Interviewer: The target is a DNA binding protein from Actinomycetes, possibly a single domain of it: MSSSDELAAVLRVWRERLTPQMAGLPANTARRTKGLRREELAVLASVSADYIVRLEQGRSSAPSVQVCVALAQALQLSDTEQEHLFRLAGHAAGCRRISRLVPSSIRRLVERTGERPVAVFDAMWNLLLWNPMWAALTGDPSSLRAADRNLLWLHFTGASDCHMYGPDSAEALDASLVGDLRRSAGRYPDDPELKQLVARLNEASVQFRELWSRHQIDEHGPTIKRIVHSEVGTLDLDCDILTTQRHDLRIMMYTAEPGSESDSKLALLGTIGIQKVSADFA

The starting binder is: SSRSYTVTVSGPSPYTVTISPLSNGEAILFVYDDDNDDEIVVVLDRNGEILPNVDDDPDVVVDVVVEDDD

Co-folded model of the target and the binder:
């Protein structure tokens, strides 16, 4: 079934399930159908009835974003149904904005895992929440402007106290980071902050610009195995990146092998970080 | 090798459960209360035991069985 045929079928189903009363229309006329008529949907969506007919016959070009919004509202679509409509019309979630909401459950997780570096990011890698061990490992994010608290910005401009390395070449890690951002750009193609980040990175980093121009999507996400820190040197760490089902957040956690030299270096960084904060307040 | 989890959640609501394994053998368990738009997020140790400091709801019981497959 083509995308156009599937669109036609779902529009008919959605229209026919919606009674005139649910749409705020008079229900006391003699009606041959229980659902909305094509003419009624057309009025609610501010399009012609002929256009609705052509859409339901699979004989029209894909509706624009503006028409999709109007149809979704007129048909009282759920968020899932609206996403499906946009996809069938050839628009990824173009009206969707990247969420920056961190639920209290995630905040509690970050607090409960204080012995390891943990941070929470949005879908474009803006840093939203972090624990003291994260600050100790990567540098205190509160010392940065809010616009600069972005994992890719810090990585590609070198504005971090630590440097991330994967199990392979530096180019392989860089490509995976750029490919992950490309995946989010596909999911949120009209998010203005994401567009601004891409523009900033393109201007600031030749490496980012070259990788971005390849139009590659990373299917696996970045893998980080080593952090080089200016004060304690190399740490061999596992980095786990979890994507939440709600709000499309990224939770990034570093762990060291228990009893390893890297484990001891993390503990040392935690101690140094606590002492620095205390001195600044005294 | 692979690791599988069997999670049973008993309580007054329908729950959606998600598990995200970590490299060190621990895991993060997400228990979403479908009726109340509320969520419990906890760490499971390498044996599948829930680590302390979860705000316990006596009406919600979470049981986890972990099996390692080759």
């Amino acid at each position: 079934m083509s995308s156009s045929d599937e669109l036609a079928a779902v529009l008919r189903v959605w229209r026919e399930r919606l009674t005139p009363q649910m749409a705020g229309l008079p229900a006391n006329t003699a009606r041959r159908t229980k659902g909305l008529r094509r003419e009624e949907l057309a009025v609610l969506a501010s399009v012609s009835a002929d256009y609705i007919v052509r859409l339901e016959q699979g004989r029209s070009s894909a509706p624009s974003v503006q028409v999709c919004v109007a149809l979704a509202q007129a048909l009282q679509l759920s968020d899932t149904e609206q996403e499906h409509l946009f996809r069938l019309a050839g628009h990824a979630a173009g009206c969707r904005r990247i969420s920056r909401l961190v639920p209290s459950s995630i905040r509690r997780l970050v607090e409960r895992t204080g012995e390891r570096p943990v941070a929470v990011f949005d879908a474009m890698w803006n840093l939203l929440l972090w624990n003291p061990m994260w600050a100790a490992l990567t540098g205190d994010p509160s010392s940065l402007r809010a616009a600069d608290r972005n994992l890719l910005w810090l990585h590609f401009t070198g504005a971090s106290d630590c440097h991330m390395y994967g199990p392979d070449s530096a180019e392989a890690l860089d490509a995976s980071l750029v490919g992950d951002l490309r995946r989010s750009a596909g999911r949120y193609p009209d998010d203005p902050e994401l567009k601004q980040l891409v523009a900033r990175l393109n201007e600031a980093s030749v490496q980012f610009r070259e990788l971005w121009s390849r139009h590659q999507i990373d299917e696996h996400g970045p893998t980080i195995k080593r952090i080089v820190h200016s004060e304690v040197g190399t740490l061999d760490l596992d980095c786990d990146i979890l994507t939440t089902q709600r709000h499309d957040l990224r939770i990034m956690m570093y762990t060291a092998e228990p009893g390893s030299e890297s484990d001891s270096k993390l503990a040392l960084l935690g101690t140094i970080g606590i002492q620095k904060v205390s001195a600044d307040f005294a | 090798s692979s690791r599988s989890y069997t999670v049973t959640v008993s309580g007054p609501s329908p729950y959606t459960v998600t598990i995200s394994p970590l490299s060190n053998g621990e895991a993060i368990l997400f228990v979403y209360d479908d009726d109340n738009d509320d969520e419990i997020v906890v760490v499971l140790d390498r044996n599948g035991e829930i680590l302390p400091n979860v705000d316990d709801d006596p009406d919600v019981v979470v049981d986890v069985v972990v099996e390692d497959d080759d």

Designer: Every structure and effect discussed here is a prediction, with no binding measurements behind it.

Interviewer: What does V41I do, in the binder's fourth strand?

Designer: Predicted affinity increases. Val41 rests against the target's helical residues Ser105 and Leu109. Isoleucine keeps both, along with a backbone hydrogen bond to Arg112, and also reaches Ile106, so its extra carbon probably fills the greasy surface better. The binder's Phe30 also gains contact with the target's Leu242 and Ile251. This variant becomes the template, the best design so far, on which the next mutation is made.

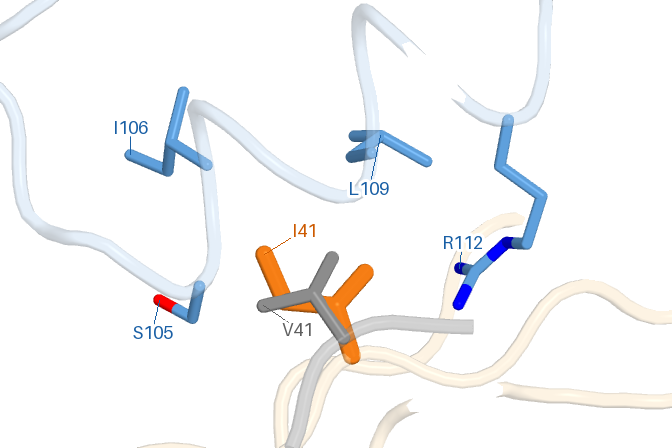
V41I beside the target's Ser105, Ile106, Leu109 and Arg112, with the old side chain gray, the new one orange and target residues blue. These views use one predicted model apiece and draw its polar contacts as dashes; the description keeps to bonds found in a majority of the models.

Interviewer: And F30L, in the third strand?

Designer: It is predicted to be very harmful. Phe30 lies against the target's Leu242 and Ile251, whereas the leucine variant has no reliable docked position. The broad ring may cover this surface in a way leucine cannot. Phe30 stays.

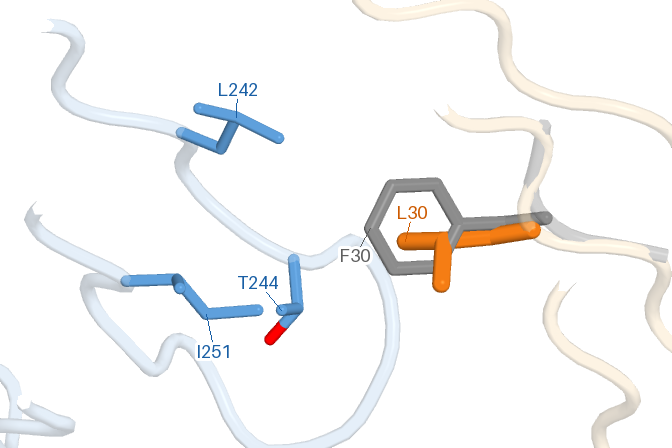
F30L overlaid on the earlier pose, with the target's Leu242, Thr244 and Ile251.

Interviewer: What about R46M, in a loop?

Designer: Predicted affinity is essentially unchanged. Arg46 only grazes the target's Pro258, and methionine finds no lasting partner. A salt bridge from the binder's Asp37 to the target's Arg246 also disappears, at no evident cost. The template keeps Arg46.

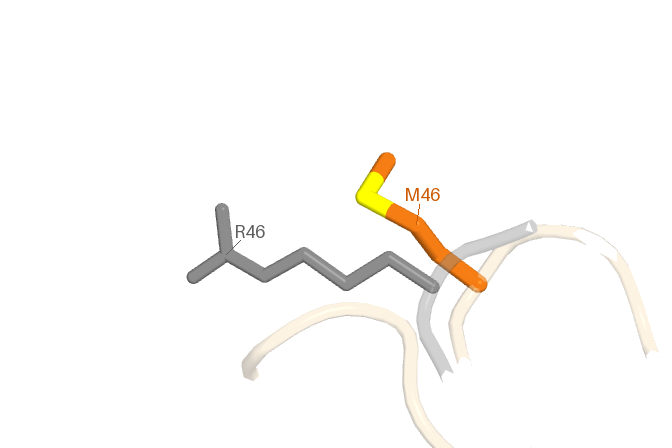
R46M, with the old binder overlaid on the new pose and no target residue close enough to draw.

Interviewer: How does S20G fare, in the second strand?

Designer: It is predicted to be harmless, though no improvement. Ser20 sits against the target's Leu242, which glycine hardly reaches. Elsewhere, the binder's Leu22 and Asn24 pick up the target's Met253 and Thr255, while Phe30 loses Leu242 and Asn53 loses its bond to Arg112. These changes may balance out, and serine stays.

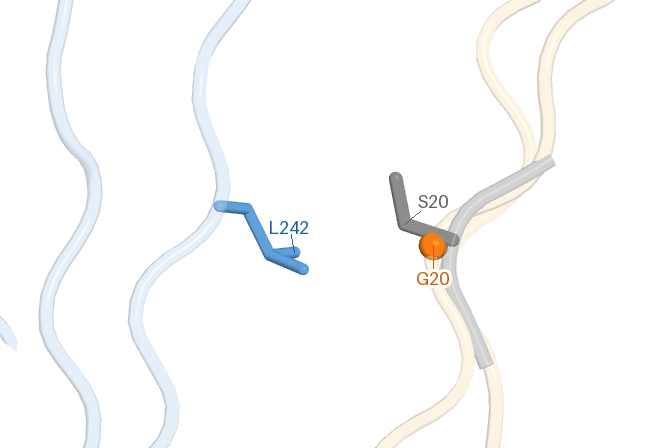
S20G next to the target's Leu242.

Interviewer: What happens with E39D, in the fourth strand?

Designer: Predicted affinity decreases. Glu39 touches and hydrogen-bonds to the target's Ser105, while aspartate, one carbon shorter, only brushes Ser105 and Arg246. The binder shifts, its Asp38 bonding to Ser104 and Ser105, and Ser20, Phe30 and Ile41 each lose a hydrophobic partner. With the charge unchanged, reach seems to be what matters. Glu39 is retained.

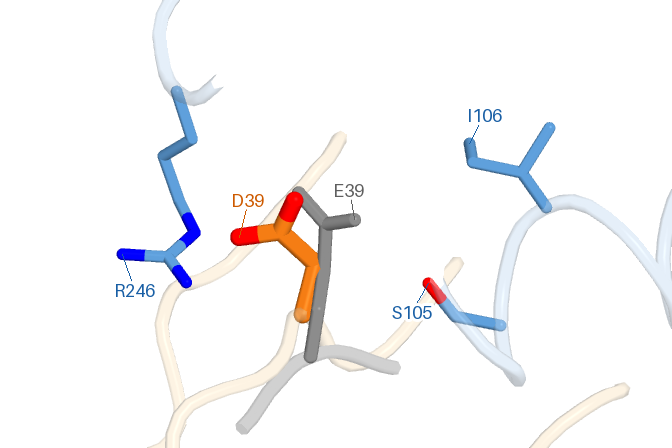
E39D with the target's Ser105, Ile106 and Arg246.

Interviewer: And P52L, in the fifth strand?

Designer: This mutation is predicted to be helpful. Proline has no stable contact, but leucine leans on the target's Arg112, whose long side chain offers a partly nonpolar surface. The binder's Val54 now meets Leu109 and takes over the backbone bond to Arg112 from Asn53, while Asp55 loses contact with Arg108. Removing proline may also let the strand settle better. Leu52 joins the template.

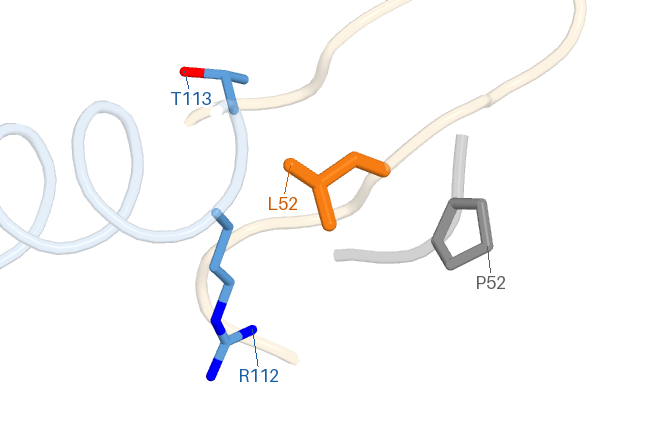
P52L near the target's Arg112 and Thr113, with the old binder overlaid on the new pose.

Interviewer: What does N53V do, right next door?

Designer: Predicted affinity increases, although both residues merely skim the target's Arg112. Valine suits strands better than asparagine, so the effect may be indirect. The binder's Tyr32 now touches the target's Gln245 and bonds to its backbone, and the backbone of Asp33 bonds to Arg246. Meanwhile Thr18 loses its bond to Gln245, and Phe30 leaves Leu242 and Ile251. Val53 is carried forward.

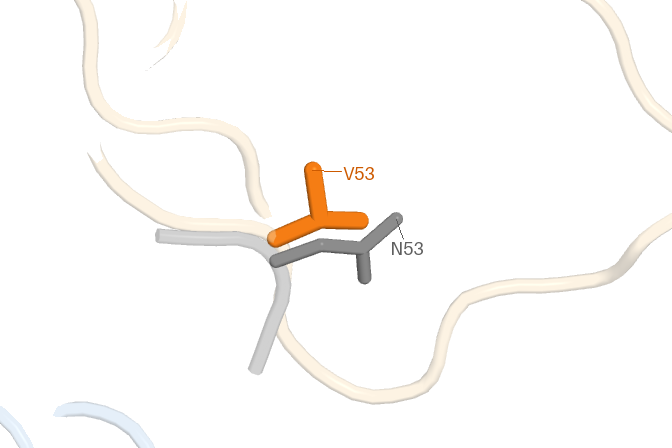
N53V, with no target residue close enough to draw.

Interviewer: How about T16S, in the second strand?

Designer: Predicted affinity holds steady. Either residue makes only glancing contact with the target's Gln245, so threonine's methyl group appears to matter little. The template is unchanged.

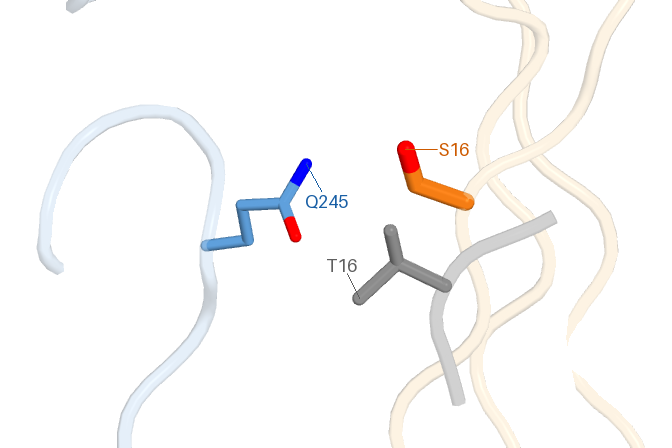
T16S beside the target's Gln245.

Interviewer: And I19V, along the same strand?

Designer: It is predicted to be neutral. Neither side chain engages the target, and both suit a strand. The binder's Phe30 regains the target's Leu242 and Ile251, while Asn24 loses Thr255. Ile19 remains.

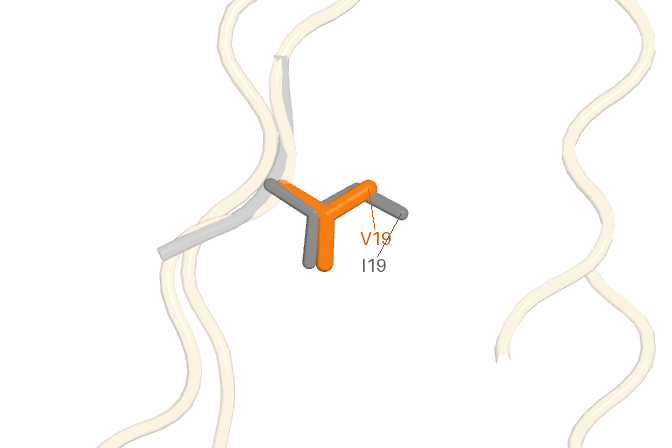
I19V, with no target residue within drawing range.

Interviewer: What comes of S4T, in the first strand?

Designer: There is no real change in predicted affinity, and neither residue holds a target contact. The binder's Phe30 trades the target's Thr244 for Leu242, Tyr32 lets go of Gln245, and Asp37 pairs with Arg246. The mutation is not adopted.

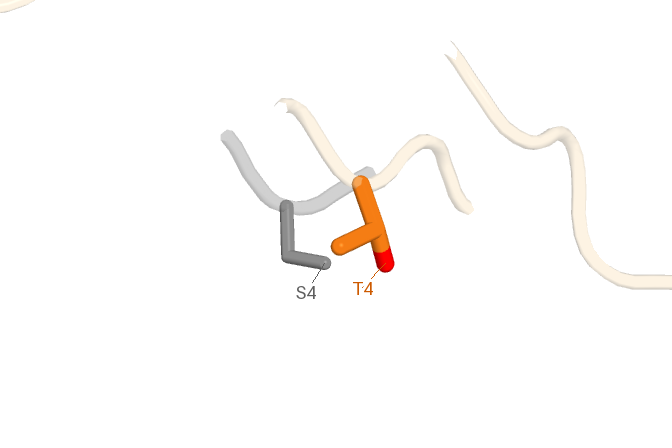
S4T, with no target residue near enough to show.

Interviewer: What about P14S, in a loop?

Designer: This is predicted to be harmless, without being useful. Neither proline nor serine settles against the target. Again the binder's Asp37 pairs with Arg246 as Tyr32 loses Gln245 and Phe30 loses Thr244, which suggests that these arrangements are roughly interchangeable. Pro14 stays.

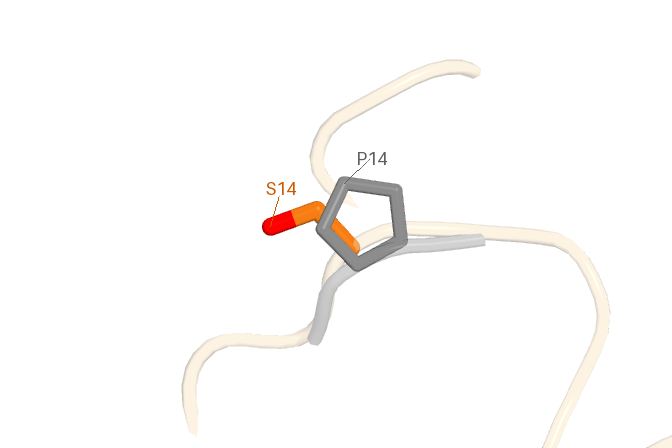
P14S, with no target residue close enough to draw.

Interviewer: And D45N, in another loop?

Designer: Predicted affinity stays about level. The mutation removes a negative charge at a position with no persistent target contact, and the only addition is the binder's Phe30 meeting the target's Ile251. The template keeps Asp45.

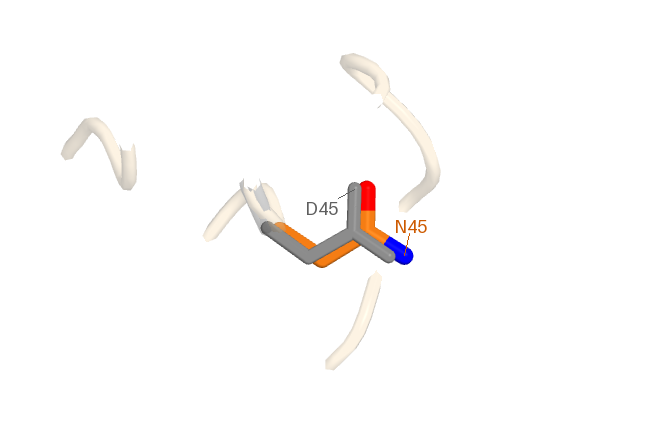
D45N, with no target residue within drawing range.

Interviewer: How does L22K fare, in the second strand?

Designer: Predicted affinity decreases sharply. Leu22 lies on the target's strand residues Asp240 and Leu242, and with lysine no dependable complex emerges. Although Asp240 might look like a partner for lysine, the likelier reading is that this spot needs nonpolar cover and tolerates a charge poorly. Leucine stays.

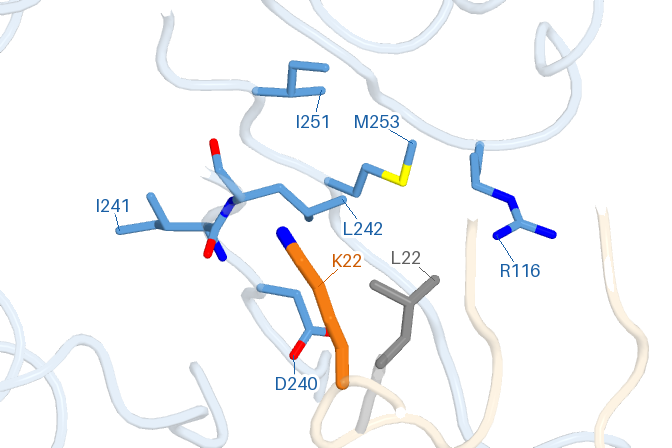
L22K overlaid on the earlier pose, with the target's Arg116, Asp240, Leu242 and Met253 among the residues shown.

Interviewer: What does D33E do, in the third strand?

Designer: It is predicted to be severely harmful. Asp33 bonds to the target's Arg246 through its backbone, which glutamate could also do, yet the variant has no convincing binding position. The contacts do not explain this, though aspartate may help shape the adjoining loop. Asp33 is kept.

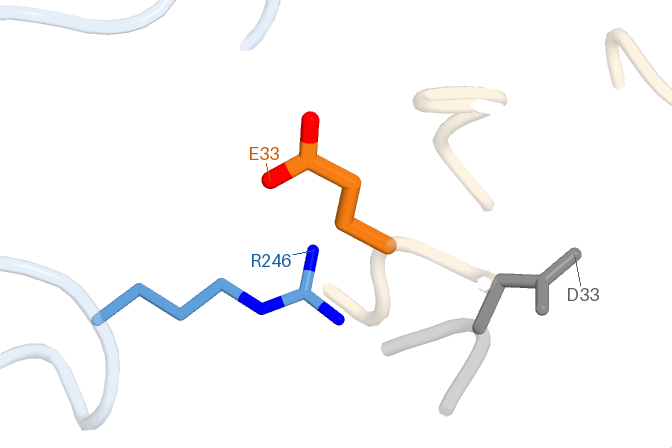
D33E overlaid on the earlier pose, beside the target's Arg246.

Interviewer: Back at position 22, what about L22M?

Designer: Predicted affinity is much the same. Methionine keeps the contact with the target's Asp240 and exchanges Leu242 for Met253. The binder's Thr18, Phe30 and Glu39 pick up Gln245, Ile251 and Pro103 respectively, while Asn24 loses Thr255. Taken with lysine, this suggests that nonpolar character counts more than exact shape. The template retains leucine.

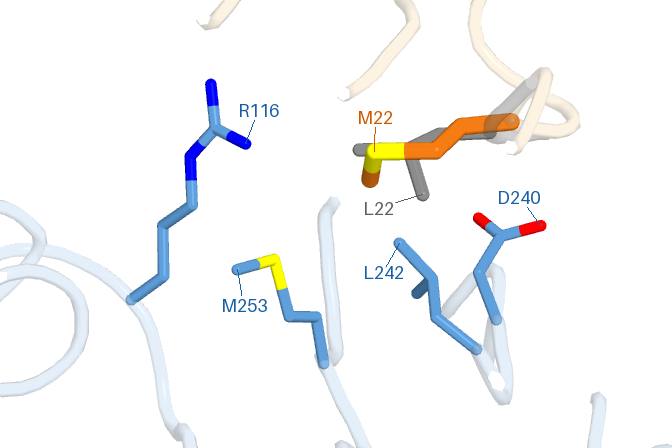
L22M with the target's Arg116, Asp240, Leu242 and Met253.

Interviewer: And I41Y, in the fourth strand?

Designer: A large decrease in affinity is predicted. Tyrosine still touches the target's Ser105 and Ile106 but loses Leu109. The binder's Tyr32, Asp33 and Asp38 also lose hydrogen bonds to the target's Gln245 and Arg246, and new contacts from Thr18, Phe30 and Asp37 do not compensate. The ring is probably too bulky to nestle against the helix. Ile41 stays.

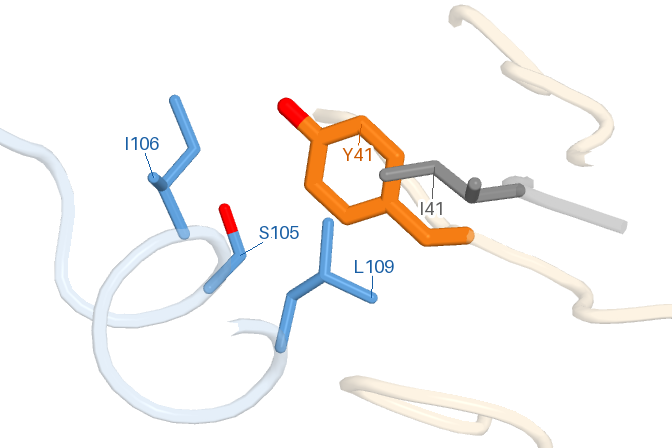
I41Y against the target's Ser105, Ile106 and Leu109.

Interviewer: What happens with I41E?

Designer: That is predicted to be very harmful too. Glutamate touches the target's Ser105 and Leu109 and hydrogen-bonds to the serine, but gives up Ile106. The binder's Phe30 moves from Thr244 to Leu242 and Ile251, Asn24 loses Thr255, and Tyr32 loses its bond to Gln245. One hydrogen bond probably cannot pay for placing a charge on a hydrophobic patch. Isoleucine remains.

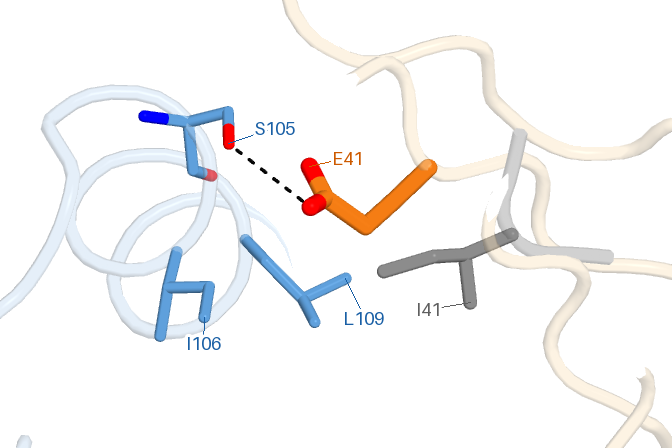
I41E against the target's Ser105, Ile106 and Leu109.

Interviewer: Which design is best overall?

Designer: The one carrying V41I+P52L+N53V, which has a confidently modelled interface and far higher predicted affinity than the start. Its sequence is: SSRSYTVTVSGPSPYTVTISPLSNGEAILFVYDDDNDDEIIVVLDRNGEILLVVDDDPDVVVDVVVEDDD

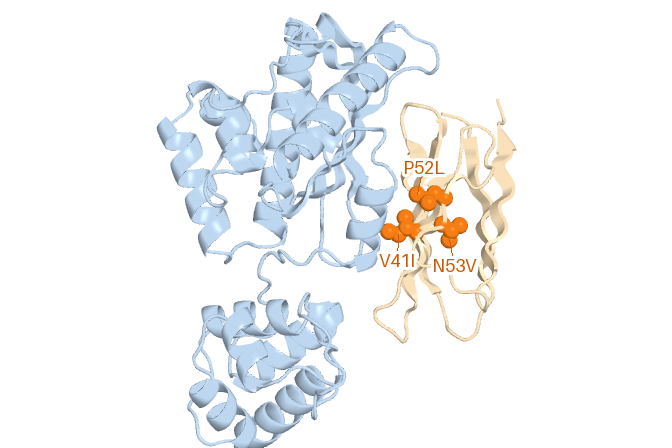
The final complex, with the target pale blue, the binder pale orange and the side chains that differ from the start as orange spheres.

Interviewer: So what does this target want from a binder?

Designer: The predictions favor nonpolar cover for two surfaces. On the target's helix, binder position 41 does best with a medium, branched side chain spanning Ser105, Ile106 and Leu109, with Val54 alongside and Leu52 against Arg112. Valine at 53 appears to help indirectly. On the target's strands, around Leu242 and Met253, the binder uses Ile28 and leucine or methionine at 22, with the ring of Phe30 nearby at Thr244.

Polar contacts complete the modelled interface. The binder's Glu39 reaches Ser105, Ser23 bonds to Asp240, and Glu26 and Asp55 pair with Arg116 and Arg108. Tyr32 holds the target's Gln245, while the backbones of Asp33, Asn36 and Asp38 bond to Arg246.

The predictions argue against lysine at binder position 22, glutamate or tyrosine at 41, leucine at 30, and exchanging aspartate and glutamate at 33 or 39. Even a conservative mutation can be costly where length and shape matter.